Side-chain substitutions in a minibinder against a PAS domain-containing protein

The target was a PAS domain-containing protein from an Acidobacteriota bacterium, and the sequence used may represent one domain of it. Its binding site lay across a set of β-strands, bordered by a helix and loops.

Target sequence: MMPSPSYVAREQERPENYRRFLFSAVPMWIFDRKTLEILEVNDAATETYGYSRTEFLKMTILDFRPSEDIPKVLQSALGAPGSRPSEPVWRHQKKDGTVFPAKVVSWELTFDGHQAALVLAEAVRAASAQNWPGT

Starting minibinder, 87 residues: PIVDEFEEFLRRRGIDPDGVDTPDELVRAVADFVEDYQRRHPLEQYQPIDLITETIRQFLERHGIDLDAVEQMLLVARVLRELRRRQ

Predicted structure:
């Protein structure tokens, strides 16, 4: 009954969970922890950020951030994997240029042979937009 | 840890933490706890997603419940939706 050290989510082994991921109302994506490339994305993320699935799959997790924030995002992405302490409120940027405060939580997993992270993101109400990273 | 507060919350409501053994029950219990926590800390700056996530992670670990990353994330998403529905 002890859990494996790494929880493996495999599309072929748990197709119901993959379908639930795709149609969840909360933006989600999976990215490769070594290359930062987006490996998978759900419908809520494409709707919220304005990138199509095809566009997301050509992107990295750095591509929906103001360029000023990229060094901080990179430092965070290269940190310890898995159940790390909470991250700051980030500035996320939609395809249309809209910047909004977002909070993410993540889980480490193996996805199609990649060392990956599964991310859930939520637009949040910042106490003040002026306190966003990079201001 | 936050799971101690969550389990104390359950016990005050007459709920044995060991008896919370389905996803539906856990989602409702965590949503109730988050609402209670928010009432008790109206000025505290934190994000509900952090409270939800840490409560679920710690509860699953304490009770030896083996869920993969997708399953854990889906529980978090369900709590977020439930809290939004209550508003």
């Amino acid at each position: 009954m002890m859990p494996s050290p790494s929880y493996v989510a495999r599309e072929q082994e748990r197709p119901e969970n993959y379908r639930r991921f795709l149609f969840s109302a909360v933006p989600m994506w999976i990215f490769d922890r070594k290359t930062l490339e987006i490996l998978e994305v759900n419908d809520a993320a494409t709707e919220t950020y304005g990138y199509s699935r095809t566009e997301f799959l050509k992107m990295t997790i750095l591509d929906f951030r103001p360029s000023e924030d990229i060094p901080k995002v990179l430092q965070s992405a290269l940190g310890a994997p898995g159940s790390r302490p909470s991250e700051p409120v980030w500035r996320h940027q939609k395809k249309d240029g809209t910047v909004f405060p977002a909070k993410v939580v993540s889980w480490e997993l193996t996805f199609d042979g990649h060392q990956a992270a599964l991310v859930l993101a939520e637009a949040v109400r910042a106490a003040s937009a002026q306190n966003w990273p990079g201001t | 840890p936050i799971v101690d507060e969550f389990e104390e919350f359950l016990r005050r409501r007459g709920i044995d933490p060991d008896g919370v053994d389905t996803p539906d029950e856990l989602v409702r219990a965590v949503a109730d706890f988050v609402e209670d926590y928010q009432r008790r800390h109206p000025l505290e700056q934190y994000q509900p997603i952090d409270l939800i996530t840490e409560t679920i992670r710690q509860f699953l670990e304490r009770h030896g419940i083996d869920l993969d990353a997708v399953e854990q994330m889906l529980l978090v998403a369900r709590v977020l939706r439930e809290l939004r529905r209550r508003q």

The structures described here were computed, and every effect on binding came from calculation rather than experiment.

In the starting model, binder helices 3 and 4 covered a largely hydrophobic surface that included target M28, V105, W107, L118 and L120. Salt bridges flanked it, joining binder D50 to target K103 and binder D68 and E71 to target R14. Each round made one substitution in the parent, meaning the best design up to that point.

Round 1. A69L enlarged an alanine in binder helix 4 that rested against target W107. Binding was predicted to become much weaker, and the starting design remained the parent. The variant could not be placed reliably on the target, so it offered no contacts to interpret. One possibility is that a branched hydrophobic side chain fitted poorly so close to the tryptophan.

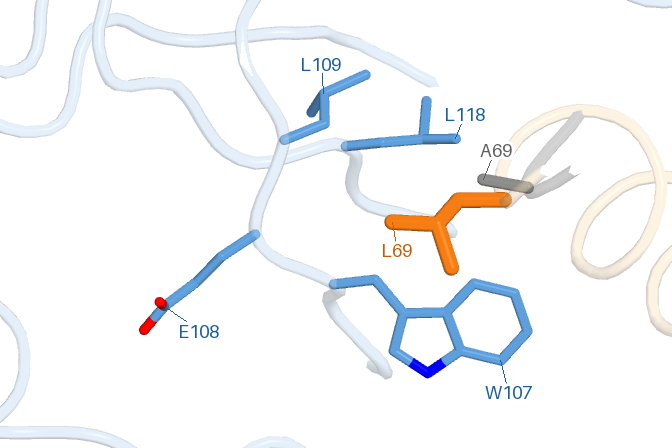
A69L, with the old binder side chain in gray, the new one in orange, and target W107, E108, L109 and L118 in blue. Here and below, any dashes link polar atoms that lie close in one sampled model; the description keeps to bonds found in a majority of the models.

Round 2. L80E put an acid in place of a helix 4 leucine that lay against target E122. The variant's affinity was estimated to be far lower than the parent's, and it was discarded. No dependable binding arrangement emerged. A carboxylate here may have been repelled by E122, while also giving up the leucine's nonpolar surface.

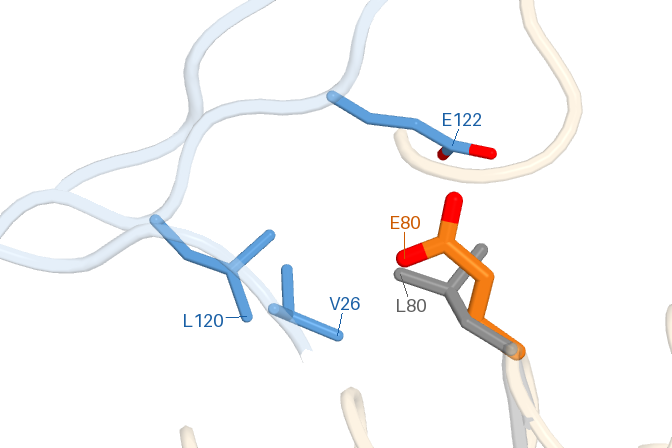
L80E laid onto the earlier design's pose, with target V26, L120 and E122.

Round 3. L80F exchanged the same leucine, next to target E122, for an aromatic residue. The predicted outcome for engagement of the target was a large loss, so L80 stayed. Again the binder's position was uncertain. Since both an acid and a bulkier hydrophobic residue fared badly, the position probably depended on leucine's shape as well as its nonpolar character.

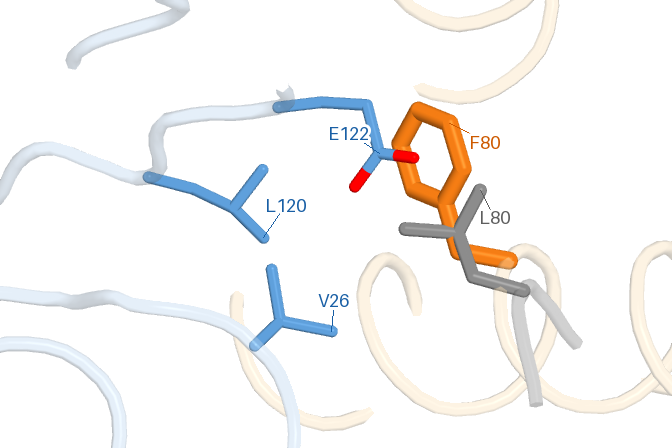
L80F beside target V26, L120 and E122.

Round 4. R81E reversed the charge of a helix 4 residue that had no consistent contact with the target. Binding was predicted to become stronger, and the variant became the parent. E81 formed hydrogen bonds to target S24 and the backbone of A25 and leaned against A25, while binder L80 gained contact with target V26. A carboxylate readily accepts hydrogen bonds from hydroxyls and backbone amides, so it plausibly anchored this part of the helix to the target loop.

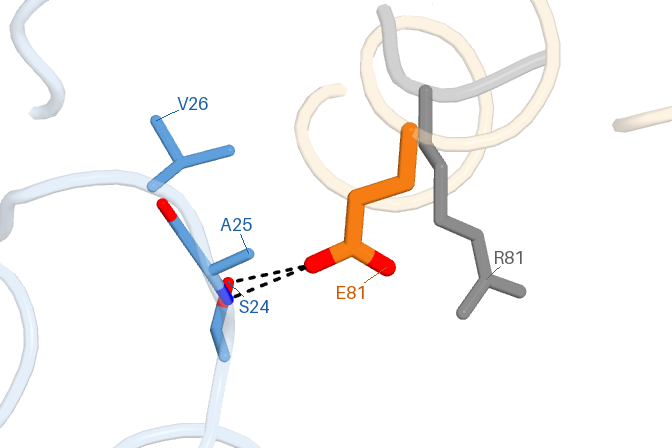
R81E with target S24, A25 and V26.

Round 5. Q72I replaced a helix 4 glutamine that both lay against target W107 and hydrogen-bonded to it. Estimated affinity was lower than the parent's, and Q72 was kept. Isoleucine still touched the tryptophan, but its side chain could not form the hydrogen bond. Binder R57 also lost its bond to the target S106 backbone, and binder M73 and V76 parted from target M28 and W107, respectively. New contacts, from binder M73 to target V105 and from binder R84 to the target A25 backbone, apparently did not compensate. The glutamine may have helped to seat the binder around W107.

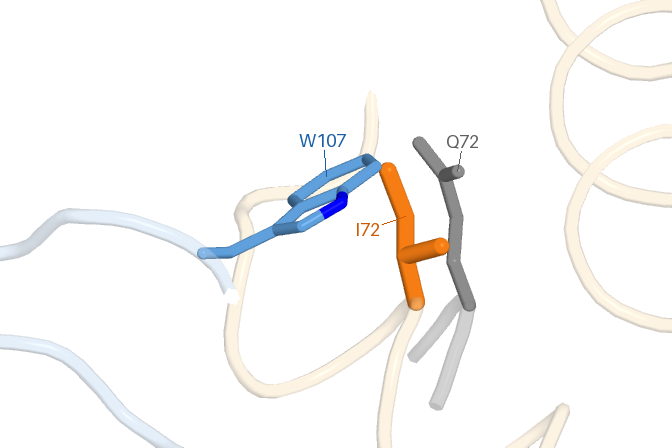
Q72I next to target W107.

Round 6. M73A shortened a helix 4 methionine that reached target M28, W107, L118 and L120. The computed outcome for engagement was an improvement, and the parent now carried M73A/R81E. Alanine retained contact only with W107 and L118, so the contacts alone did not explain the gain. Perhaps methionine crowded the center of the interface, or alanine helped by favoring the helix and having no flexible side chain to immobilize on binding.

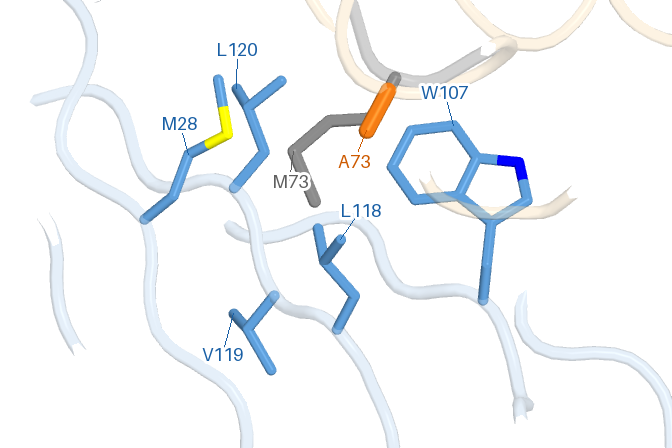
M73A among target M28, W107, L118, V119 and L120.

Round 7. Q47E placed a charge on a binder loop residue that touched target K103 and V124. Binding was expected to be neither stronger nor weaker, and the parent was retained. Glutamate touched the same residues without forming a salt bridge to K103, which suggests that it simply filled the space of the similarly shaped glutamine.

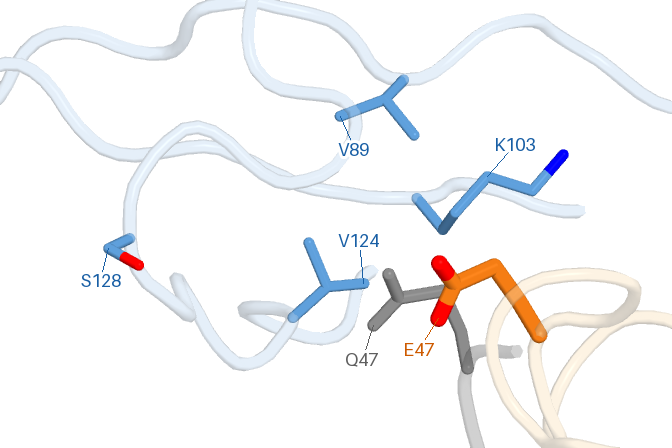
Q47E with target V89, K103, V124 and S128.

Round 8. L74I changed the branching of a helix 4 side chain that met N17 and R20 in the target helix. The variant's affinity was estimated to be close to the parent's, and it was not adopted. Isoleucine kept both neighbors, although the binder shifted and its R78 came near the likewise positive target R20. The exact shape of residue 74 seemed to matter little.

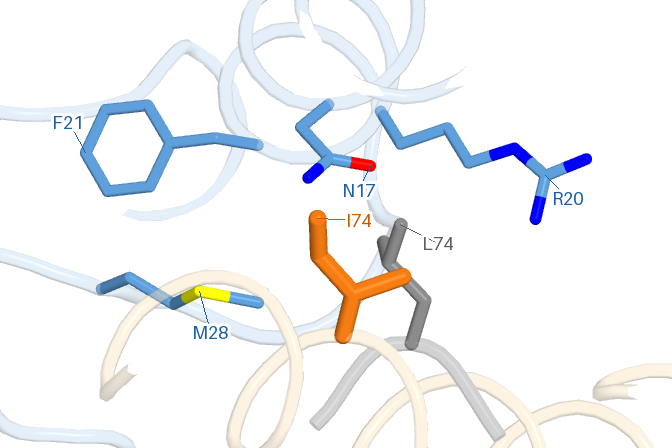
L74I beside target N17, R20, F21 and M28.

Round 9. D50Y replaced the helix 3 aspartate that formed a salt bridge with target K103. The modelled outcome for engagement was essentially no change, and D50 stayed. Tyrosine lay against target E87, K103 and V105 and hydrogen-bonded to the backbone of P88, while binder I49 reached target E122. These additions may have roughly repaid the loss of the charge pair.

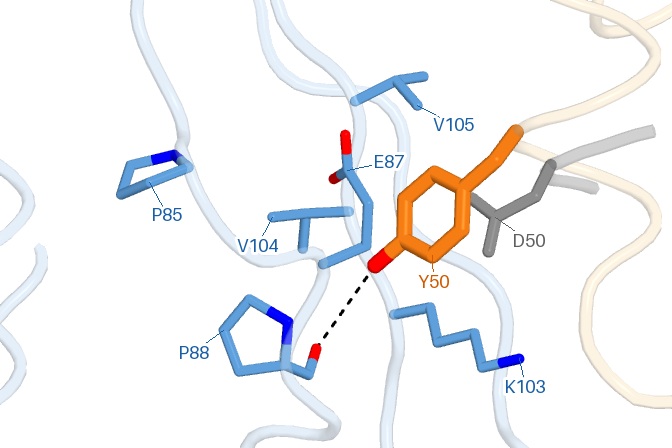
D50Y with target E87, P88, K103 and V105 among the surrounding residues.

Round 10. R57G removed a helix 3 side chain that hydrogen-bonded to the target S106 backbone and rested on W107. The predicted effect on binding was negligible, and the parent stood. Glycine made no lasting contact, and the binder moved on the target. The arginine's interactions may have been worth little overall, as can happen when a long polar side chain must give up water and mobility to form them.

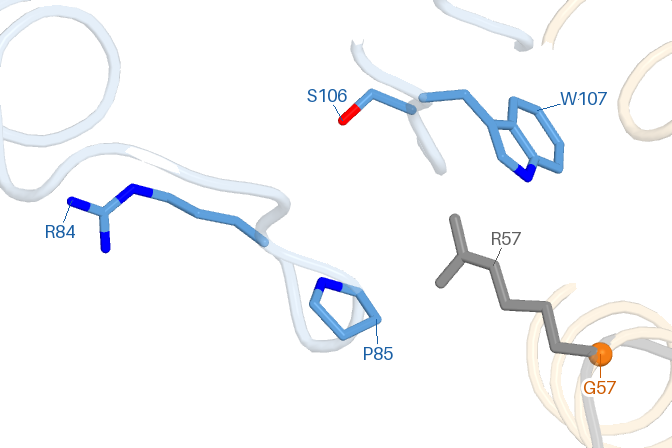
R57G near target R84, P85, S106 and W107.

Round 11. L74Q put a polar amide where leucine met target N17 and R20. Estimated affinity was similar to that of the parent, which was kept. Glutamine touched only R20. Elsewhere, binder D68 gained a hydrogen bond to target N17 and binder A73 reached target M28, but binder E81 lost its bond to target S24. These changes may have balanced, and position 74 did not appear to require a hydrophobic residue.

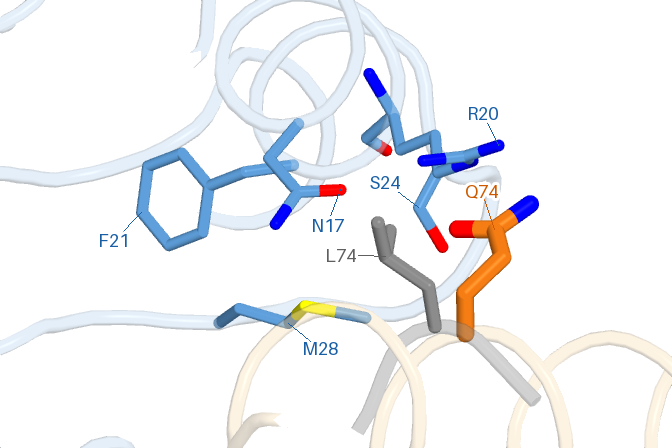
L74Q with target N17, R20, F21, S24 and M28.

Round 12. E54W introduced a large aromatic group at a helix 3 position that had no regular partner on the target. Predicted engagement was about the same, and the substitution was not carried forward. The binder shifted, and the tryptophan lay against target P85 and hydrogen-bonded to its backbone. This contact outside the main site was perhaps too exposed to add much.

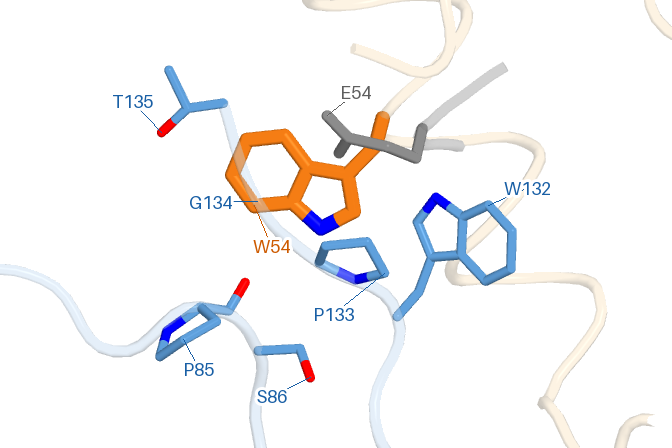
E54W with target P85, S86 and W132 through T135.

Round 13. E54M replaced the same unengaged glutamate with a flexible nonpolar residue. Binding was predicted to be neither stronger nor weaker, leaving the parent in place. Methionine found no stable partner either, consistent with a position that contributed little whether charged or hydrophobic.

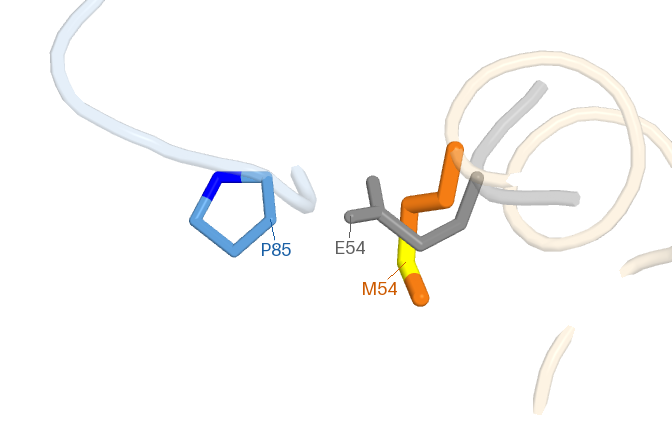
E54M and target P85.

Round 14. A69E put an acid in place of the alanine that, in the current parent, touched target W107 and L109. Affinity was estimated to be near the parent's, and A69 was retained. Glutamate kept both contacts, but the binder shifted, separating its I49 from target L120 and its V70 from target L118. Size alone therefore seemed unlikely to explain round 1. Glutamate may have turned its tip toward solvent more readily than leucine could, although the two were tested in different parents.

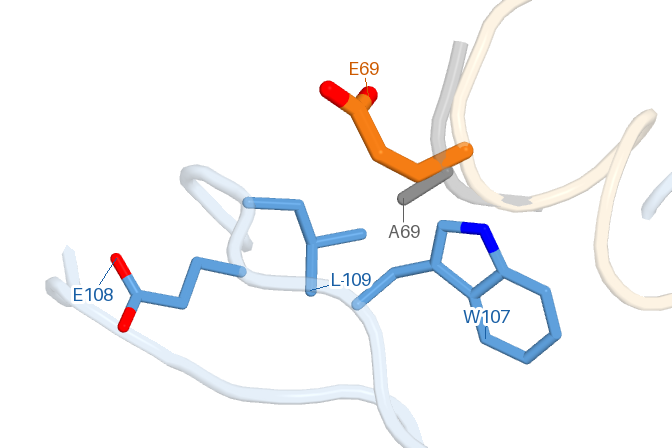
A69E beside target W107, E108 and L109.

Round 15. I49M lengthened a helix 3 residue that sat against target K103, V105 and L120. The computed outcome for engagement was no appreciable change, and I49 stayed. Methionine preserved those contacts and extended to target V104, A121 and E122. The cost of ordering a more flexible side chain may have offset its wider reach.

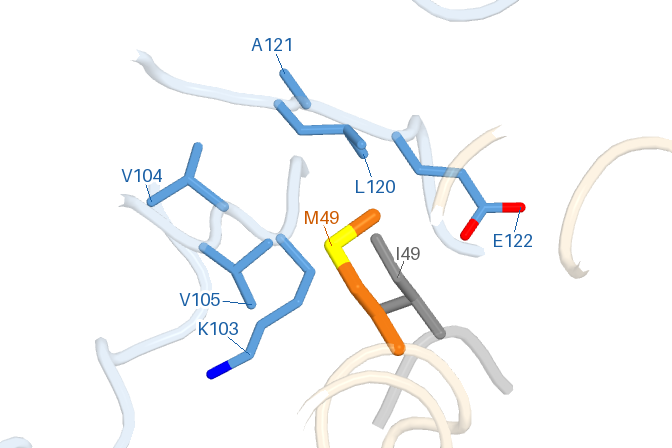
I49M with target K103, V104, V105, L120, A121 and E122.

Round 16. L74A reduced the leucine side chain beside target N17 and R20 to a methyl group. Binding was expected to keep much the same strength, and the parent was unchanged. Alanine touched only R20, and as the binder moved, its A73 traded target L118 for M28. As with L74Q, binder D68 gained a hydrogen bond to target N17 while binder E81 lost its bond to target S24. Together, the variants at position 74 pointed to a tolerant edge of the interface.

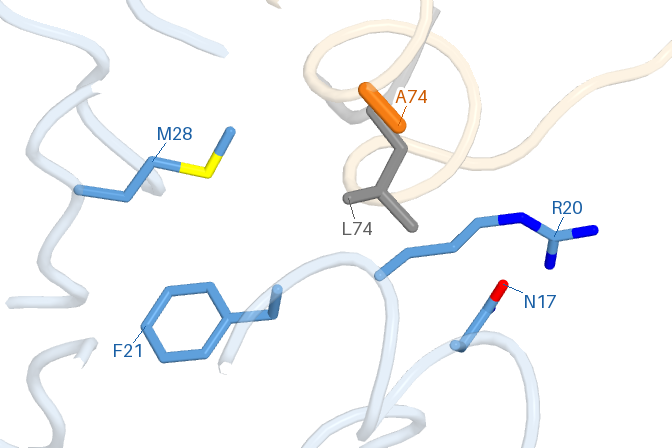
L74A near target N17, R20, F21 and M28.

Round 17. R84M replaced a binder helix 4 arginine that only grazed target A25, V26 and E122. The variant's estimated affinity was close to the parent's, and it was set aside. Methionine settled against A25, and a shift of the binder brought its E81 against target S24 and its R78 near target R20. Modest packing gains may have been cancelled by repulsion between those arginines.

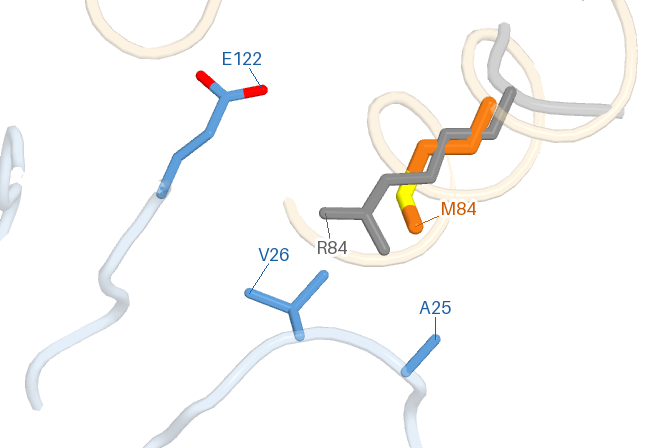
Binder R84M with target A25, V26 and E122.

Round 18. D50E added a methylene group to the aspartate paired with target K103. The predicted outcome for engagement was no real change, and the parent was kept. Glutamate maintained the salt bridge and lay along the lysine, while binder I49 gained packing and a backbone hydrogen bond with target E122. The flexible lysine could probably accommodate either length of acid.

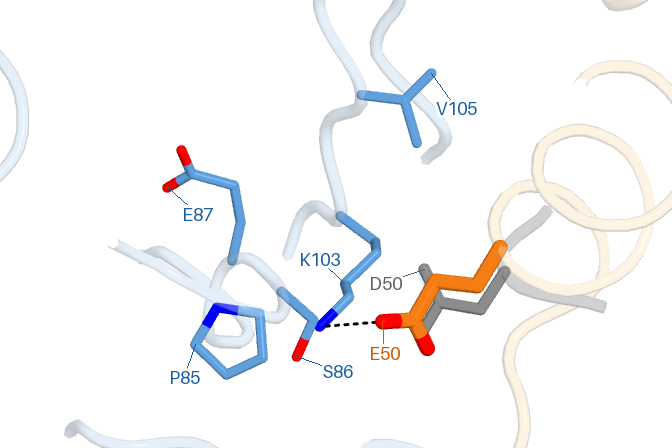
D50E with target P85, S86, E87, K103 and V105.

The best design overall was M73A/R81E. It was predicted to bind far better than the starting design, and its interface was modelled with confidence.

Final sequence: PIVDEFEEFLRRRGIDPDGVDTPDELVRAVADFVEDYQRRHPLEQYQPIDLITETIRQFLERHGIDLDAVEQALLVARVLEELRRRQ

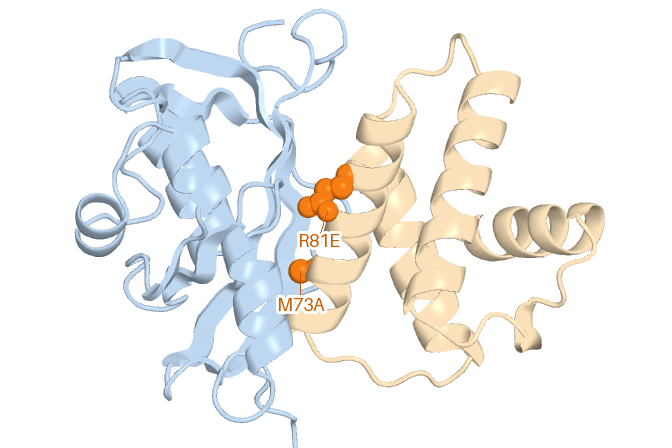
The whole final complex, with the target in pale blue, the binder in pale orange and the side chains changed by M73A/R81E as orange spheres.

The predictions favored a binder that covered target V105, W107, L118 and L120 with compact nonpolar side chains, supplied here by I49, A69, V70, A73 and V76. The clearest preferences lay in binder helix 4. Position 73 did better with alanine than methionine, and position 72 did better with a glutamine that could hydrogen-bond to target W107 than with isoleucine. Position 80 favored leucine, which lay against target V26 and E122. Position 81 favored glutamate facing the target loop at S24 and A25, although its bond to S24 could be lost without an evident net penalty.

The substitutions to avoid, on these predictions, were L80E, L80F and A69L, each very costly in the starting design, and to a lesser degree Q72I. Binder positions 47, 49, 50, 54, 57, 74 and 84 accepted the alternatives tried, but even added contacts there brought no clear gain. This target appeared to reward a close, uncrowded fit along helix 4, supported by well-placed hydrogen bonds.